The target was an SCP2 domain-containing protein from a Gemmatimonadota bacterium: MLQVLSLRGLLEAIAPELTERLRKAKQATGEIGLRVRGETVGLAWDGERLTVGEGKGDWVEIGQDGVMKMVLGLVPVEQVVEGEREDVAMLRAAFPVQGTATGVWG

The starting binder was a nanobody, numbered here sequentially rather than by an antibody scheme: EVQLVESGGGLVQAGGSLRLFCAASGFTFSSPLSAWLRQAPGKRREWVALIFSGGVTDYADSVKDRFTISRDNAKNTVSLQMNSLKPEDTAIYFCARKDKDYNLLWGQGTQVTVSS

Predicted starting complex, target first:
Amino acid sequence: MLQVLSLRGLLEAIAPELTERLRKAKQATGEIGLRVRGETVGLAWDGERLTVGEGKGDWVEIGQDGVMKMVLGLVPVEQVVEGEREDVAMLRAAFPVQGTATGVWG
Amino acid sequence: EVQLVESGGGLVQAGGSLRLFCAASGFTFSSPLSAWLRQAPGKRREWVALIFSGGVTDYADSVKDRFTISRDNAKNTVSLQMNSLKPEDTAIYFCARKDKDYNLLWGQGTQVTVSS
């Protein structure tokens, strides 16, 4: 039996990573919801802490396979956010392209 | 000093099975995330399966119910069981892991070729 991860569960599991990335980017305070297959989860950043909760404000729709592309840094978030959005700076900081992680062999 | 080495690739007929293995050295066993990625000729690298340190897994829709990712912490290995293979599964498959600083690292890959 395969275990399926909800959007809420996924974002909570990676919240430590997202927090570290937002701190390193010195990202401005903000909040945004992510919506995938009808589930919306809010990310709220206060400059020091990231809260994962119910999205109450603006949100972006992420395509069906897009959330894991974001988590793994395979494409810029703009490629997986549906519609034309220019206000995704917080997401860009939290989910950067990880091209520098394209392969390191020791 | 981290090394990831994939193995188990090869040529298989459609409908067949393969099991890929990934051995890691220089990692602690507490990697936050391990994954399999693949890249077909002329296409972008895509994710296939992932497993978090707590054991929760997820799969791309195109491989769901056919592929199974698993981890053996005692052997520091991750594997991918691939059943009911299709020609569109033909790709180089990469084992990937995040280190504790969340850097994504992957190996050289292993070729899987599925003939019809």
């Amino acid at each position: 039996m395969l275990q399926v991860l909800s959007l809420r569960g996924l974002l909570e599991a990676i919240a430590p990573e997202l927090t570290e990335r937002l701190r390193k980017a010195k990202q401005a305070t903000g909040e945004i919801g992510l919506r995938v297959r009808g589930e919306t989860v809010g990310l709220a950043w206060d400059g020091e802490r990231l809260t994962v909760g119910e999205g109450k404000g603006d949100w972006v729709e992420i395509g069906q396979d897009g959330v894991m592309k974001m988590v793994l840094g395979l494409v810029p978030v703009e490629q997986v956010v549906e519609g034309e959005r220019e206000d995704v700076a917080m997401l860009r900081a939290a989910f950067p392209v990880q091209g520098t992680a394209t392969g390191v062999w020791g | 000093e981290v090394q990831l080495v994939e193995s188990g690739g090869g040529l298989v007929q459609a409908g067949g099975s393969l099991r890929l293995f990934c051995a890691a050295s220089g990692f602690t066993f507490s990697s936050p995330l391990s994954a399999w990625l693949r890249q077909a000729p002329g296409k972008r690298r895509e994710w296939v399966a992932l497993i978090f340190s707590g054991g929760v897994t997820d799969y791309a829709d195109s491989v769901k119910d056919r592929f199974t990712i698993s981890r053996d912490n005692a052997k520091n290995t991750v594997s991918l069981q691939m059943n009911s293979l299709k020609p569109e599964d033909t790709a180089i498959y990469f084992c990937a892991r995040k280190d504790k600083d969340y850097n994504l690292l992957w190996g050289q890959g292993t070729q899987v070729t599925v003939s019809s």

The site combined a hydrophobic patch (target Leu5, Leu10, Ile14, Met68 and Leu72), a charged helical face (Glu17, Glu20 and Arg21) and the target's N-terminal segment. Every structure and binding outcome described here was computed, not measured.

The first step was Thr57→Tyr in CDR2, where the threonine only grazed target Gln3, Val4 and Leu5. The mutation was predicted to be neutral and was not kept. The tyrosine lay against target residues including Leu5, Leu10 and Met68 and hydrogen-bonded to Gln64, but the pose shifted and contacts lost elsewhere may have offset these gains.

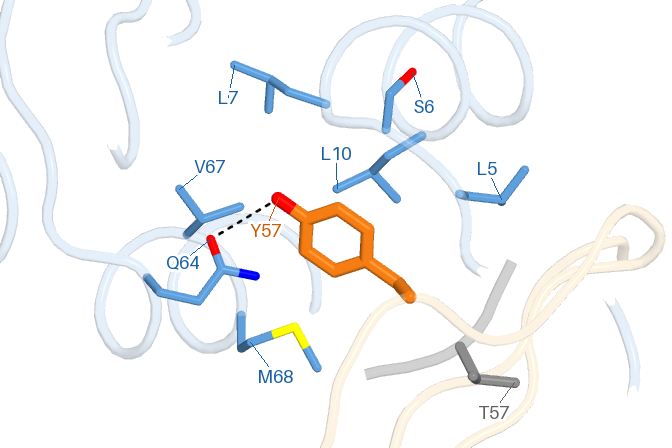
Thr57→Tyr near target Leu5, Leu10, Gln64 and Met68, with the old binder laid onto the new pose (old side chain gray, new orange, target residues blue). In every panel, a dashed line is a polar contact in that particular model; the description keeps to bonds found in a majority of the models.

Next came Pro32→Tyr in CDR1 with Val56→Gly in CDR2. The proline had no consistent partner, while the valine rested on target Gln3 and Leu5. Predicted affinity rose, and the pair became the running best. Tyr32 packed against target Ile14 and Glu17 and hydrogen-bonded to the glutamate. Gly56 gave up most of its contact, but neighbouring Thr57 now paired backbone to backbone with target Gln3. Either mutation could have contributed.

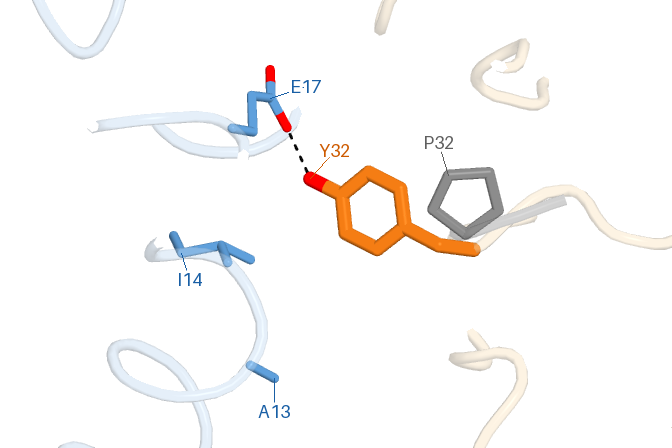
Pro32→Tyr beside target Ala13, Ile14 and Glu17.

Lys98→Arg altered a CDR3 residue that formed a salt bridge with target Glu17 and hydrogen-bonded to Gln98 and the Val71 backbone, close to the like-charged Arg21. Predicted affinity fell sharply. No reliable pose emerged, which suggests that positive charge was not enough and that the broader guanidinium could not replace lysine's compact tip.

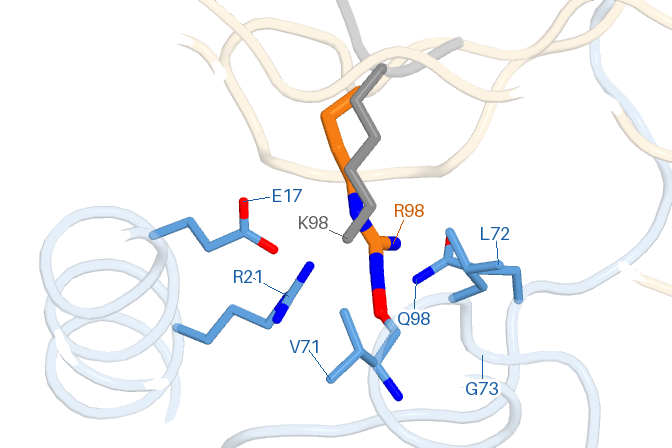
Lys98→Arg among target Glu17, Arg21, Val71 and Gln98.

Leu33→Tyr enlarged a CDR1 side chain that merely brushed target Val71 and Leu72. The modelled interface deteriorated badly. The tyrosine reached target Leu72, but binder Lys98 lost its packing on Glu17 and its bond to the Val71 backbone, perhaps crowded by the ring.

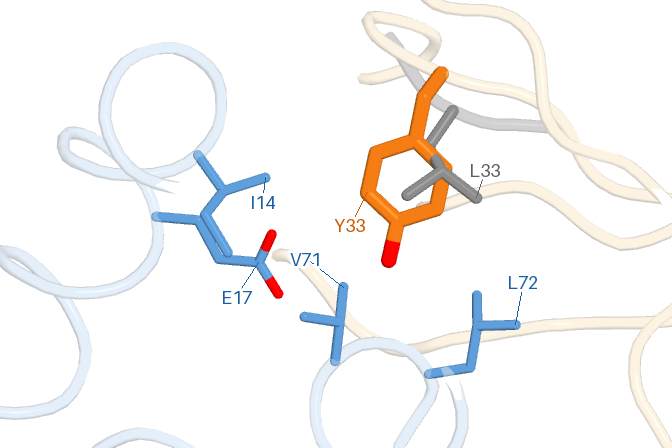
Leu33→Tyr with target Ile14, Glu17, Val71 and Leu72.

Tyr32→Phe removed the hydroxyl from the ring that lay on target Ile14 and hydrogen-bonded to Glu17. The predicted effect was negative, and the tyrosine stayed. Phenylalanine made no lasting contact, so the hydrogen bond probably held the ring in place.

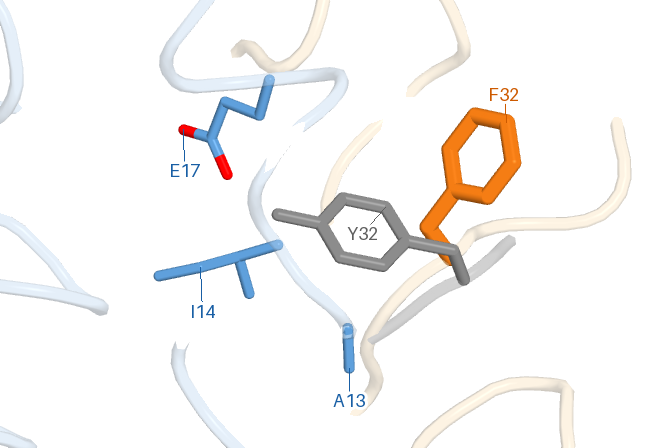
Tyr32→Phe next to target Ala13, Ile14 and Glu17.

Lys98→Gln put a neutral amide in place of the amine that linked target Glu17, Val71 and Gln98. This was predicted to be strongly deleterious. The binder could not be placed with confidence, plausibly because glutamine is shorter and cannot form the salt bridge.

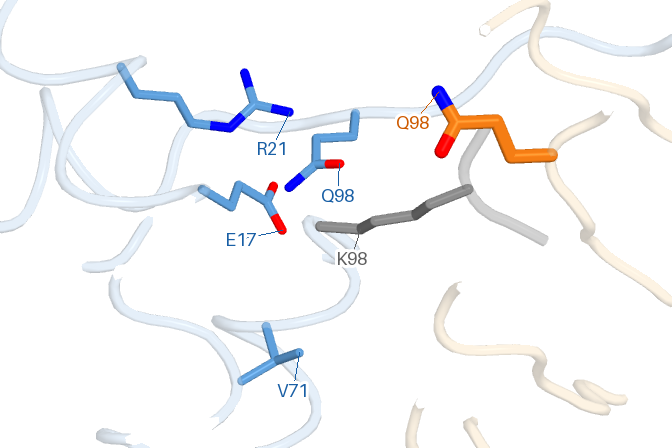
Lys98→Gln laid onto the earlier design's pose, with target Glu17, Arg21, Val71 and Gln98.

The following step combined Tyr102→Ser and Leu104→Ile in CDR3. The tyrosine lay across target Glu17 and Glu20, its backbone bonded to Arg21, and the leucine shared a backbone hydrogen bond with target Thr100. Predicted affinity decreased steeply, and the pose became uncertain. Losing the ring is a plausible cause, though the branched isoleucine may also have disturbed the loop.

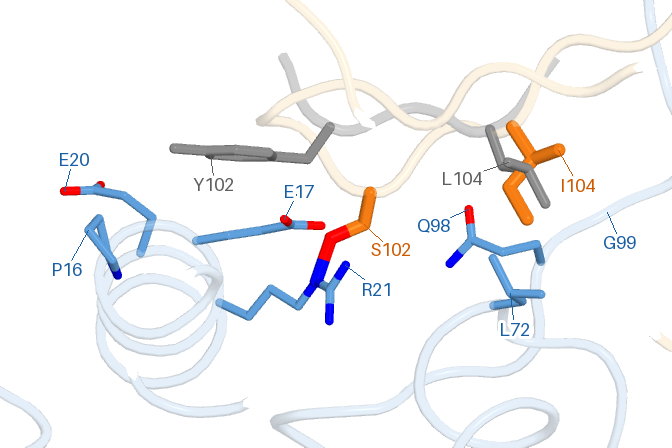
Tyr102→Ser and Leu104→Ile near target Glu17, Glu20, Arg21 and Gln98.

Tyr102→His then offered a smaller, more polar ring to the same target glutamates. The predicted effect was strongly negative. Histidine kept the contact with target Glu17 and the backbone bond to Arg21, but traded packing on Glu20 for a hydrogen bond, and binder Tyr32 left target Ile14. This face seemed to favor coverage by a large ring over an extra polar bond.

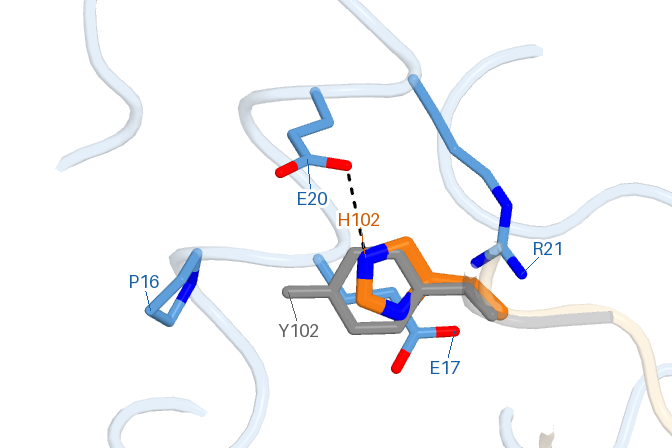
Tyr102→His against target Pro16, Glu17, Glu20 and Arg21.

Asp58→Asn neutralized a CDR2 residue resting on target Met68. The modelled interface improved, and the mutation joined the running best. Asn58 retained that contact and added a hydrogen bond to the target's Leu5 backbone, while binder Tyr59 settled on target Val4. An amide, which can donate hydrogen bonds and is cheaper to bury than a carboxylate, probably suited this greasy spot better.

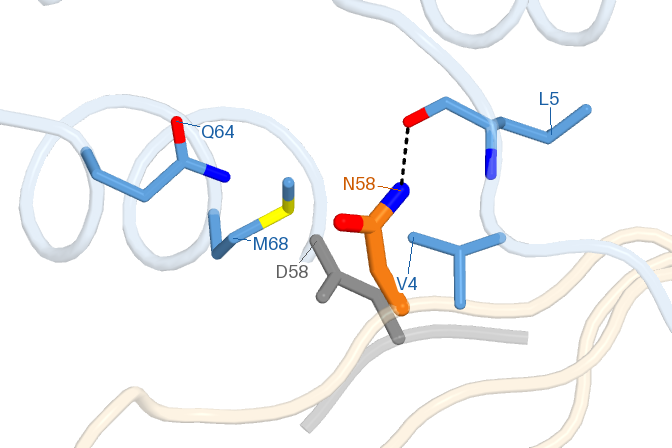
Asp58→Asn with target Val4, Leu5, Gln64 and Met68.

Tyr59→Phe took the hydroxyl off the CDR2 ring lying on target Val4. Predicted affinity was essentially unchanged, and the running best stood. Phenylalanine made the same contact, so here the ring alone appeared sufficient.

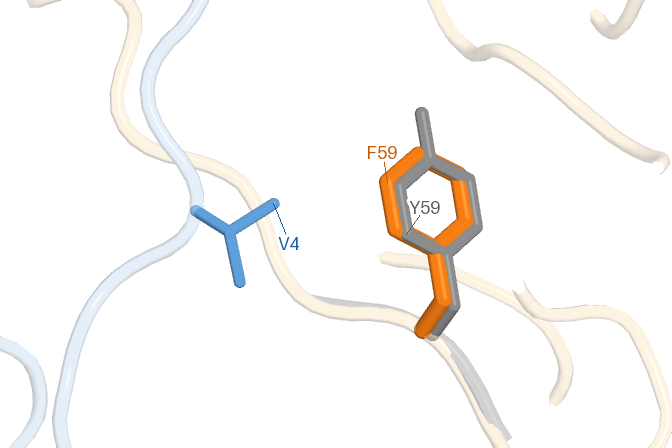
Tyr59→Phe beside target Val4.

Asn58→Lys and Tyr59→Trp were then tried together, replacing the amide at target Leu5 and Met68 and the ring on Val4. Predicted affinity fell, and both were discarded. The lysine kept the backbone bond and packed against target Leu5, Leu10 and Met68, and the tryptophan stayed on Val4, while distant binder contacts with target Thr102 disappeared. Burying a charge among hydrophobic residues may have been costly, but the larger ring could equally be responsible.

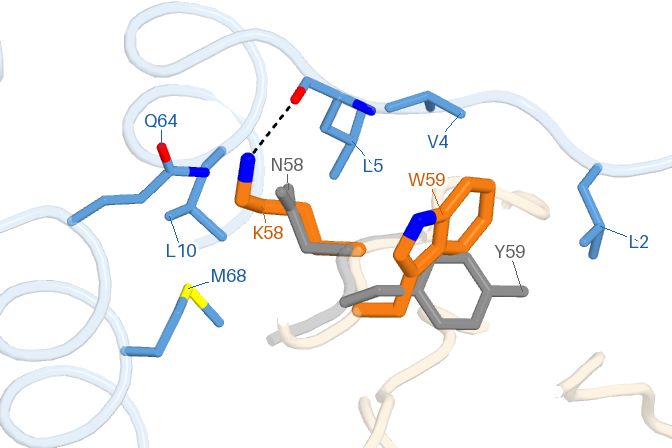
Asn58→Lys and Tyr59→Trp among target Val4, Leu5, Leu10 and Met68.

Lys98→Thr shortened the side chain that reached target Glu17 and the Val71 backbone. The mutation was predicted to be highly deleterious. No dependable pose was found, presumably because threonine offered neither the reach nor the charge.

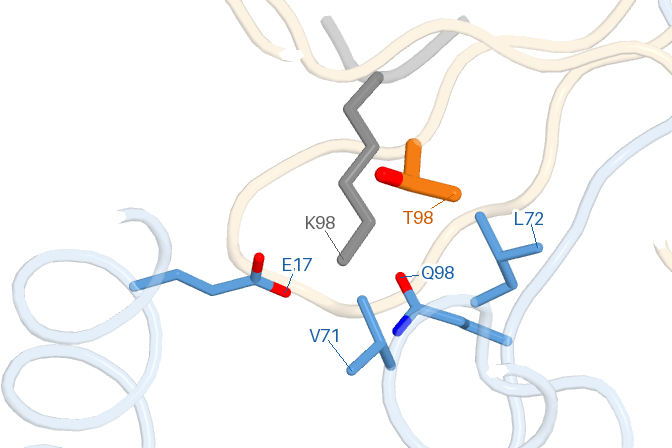
Lys98→Thr laid onto the earlier design's pose, with target Glu17, Val71, Leu72 and Gln98.

Phe52→Tyr came with Gly56→Asp, both in CDR2. The phenylalanine nestled among target Leu5, Leu10, Ala13 and Ile14, and the glycine skimmed Gln3 and Leu5. The modelled interface deteriorated severely. Tyr52 held the leucines but lost Ala13 and Ile14, and Asp56 sat against Leu5. Both mutations brought polar groups to a nonpolar surface, a likely penalty that could not be assigned to either alone.

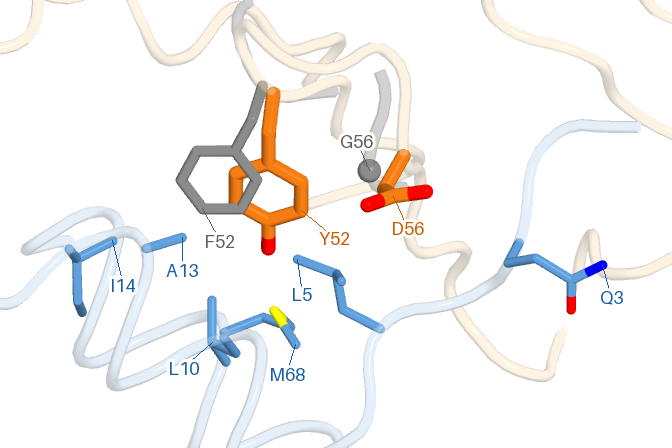
Phe52→Tyr and Gly56→Asp around target Leu5, Leu10, Ala13 and Ile14.

Leu50→Asn changed a CDR2 residue that by now had only marginal contact with target Met68. Predicted affinity increased, giving a new running best. Asn50 packed on Met68, binder Asn58 exchanged Met68 for target Leu10, and framework Arg44 regained a hydrogen bond to target Gln79. These small rearrangements do not clearly explain why a polar residue did better here.

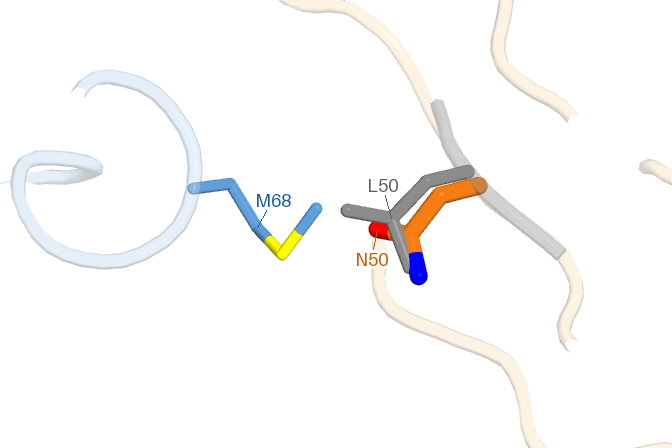
Leu50→Asn next to target Met68.

Lys98→Ile with Tyr102→His replaced both the salt bridge to target Glu17 and the ring spanning Glu17 and Glu20. Predicted affinity fell a long way, leaving no trustworthy pose. The histidine had already fared poorly alone, and isoleucine could make none of lysine's polar bonds, so both probably contributed.

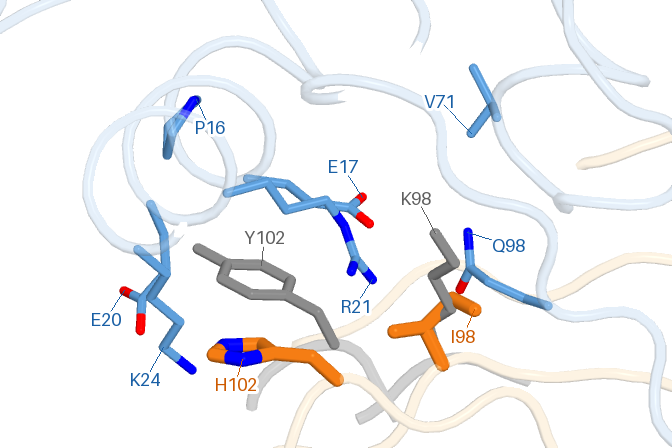
Lys98→Ile and Tyr102→His laid onto the earlier design's pose, with target Glu17, Glu20, Arg21 and Val71.

Leu105→Tyr changed a CDR3 residue with no persistent target contact. The predicted effect was negligible, and the leucine was retained. The tyrosine only grazed target Thr102, apparently too peripheral to matter.

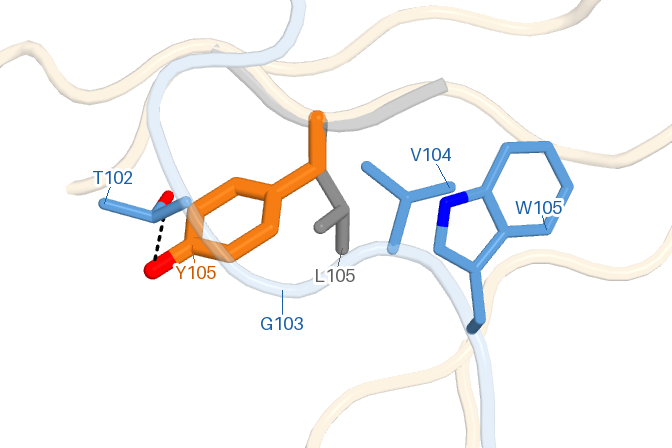
Leu105→Tyr near target Thr102, Gly103, Val104 and Trp105.

The best design overall carried Pro32→Tyr, Leu50→Asn, Val56→Gly and Asp58→Asn. Its interface was modelled with confidence, and its predicted affinity was far above that of the start.

Its sequence was: EVQLVESGGGLVQAGGSLRLFCAASGFTFSSYLSAWLRQAPGKRREWVANIFSGGGTNYADSVKDRFTISRDNAKNTVSLQMNSLKPEDTAIYFCARKDKDYNLLWGQGTQVTVSS

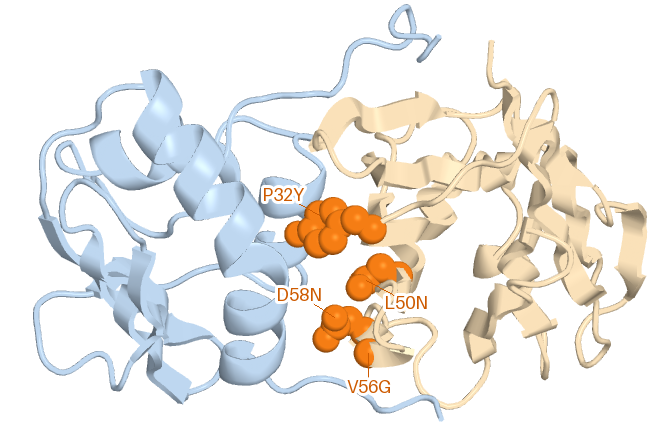
The whole final complex, with the target pale blue, the binder pale orange and the side chains that differ from the start as orange spheres.

On the target's charged face, the predictions favored a binder that met Glu17 with Lys98, Tyr32 and Tyr102. Lysine appeared to supply both the charge and the right shape, Tyr32 needed its hydroxyl, and position 102 preferred tyrosine's broad ring. On the hydrophobic patch, the favored design placed Phe52 among target Leu5, Leu10, Ala13 and Ile14, with framework Trp47 over Met68 and Leu72 and neutral asparagines at binder positions 50 and 58. Binder Thr57 and Asn58 hydrogen-bonded to the target's N-terminal backbone, and either tyrosine or phenylalanine served at position 59.

The predictions argued against replacing binder Lys98, shrinking Tyr102 or putting a bulky ring at position 33. Less certainly, since the evidence came partly from paired mutations, they disfavored a hydroxyl at position 52 and charges at 56 or 58. Adding a tyrosine at 57 or 105 brought no predicted gain.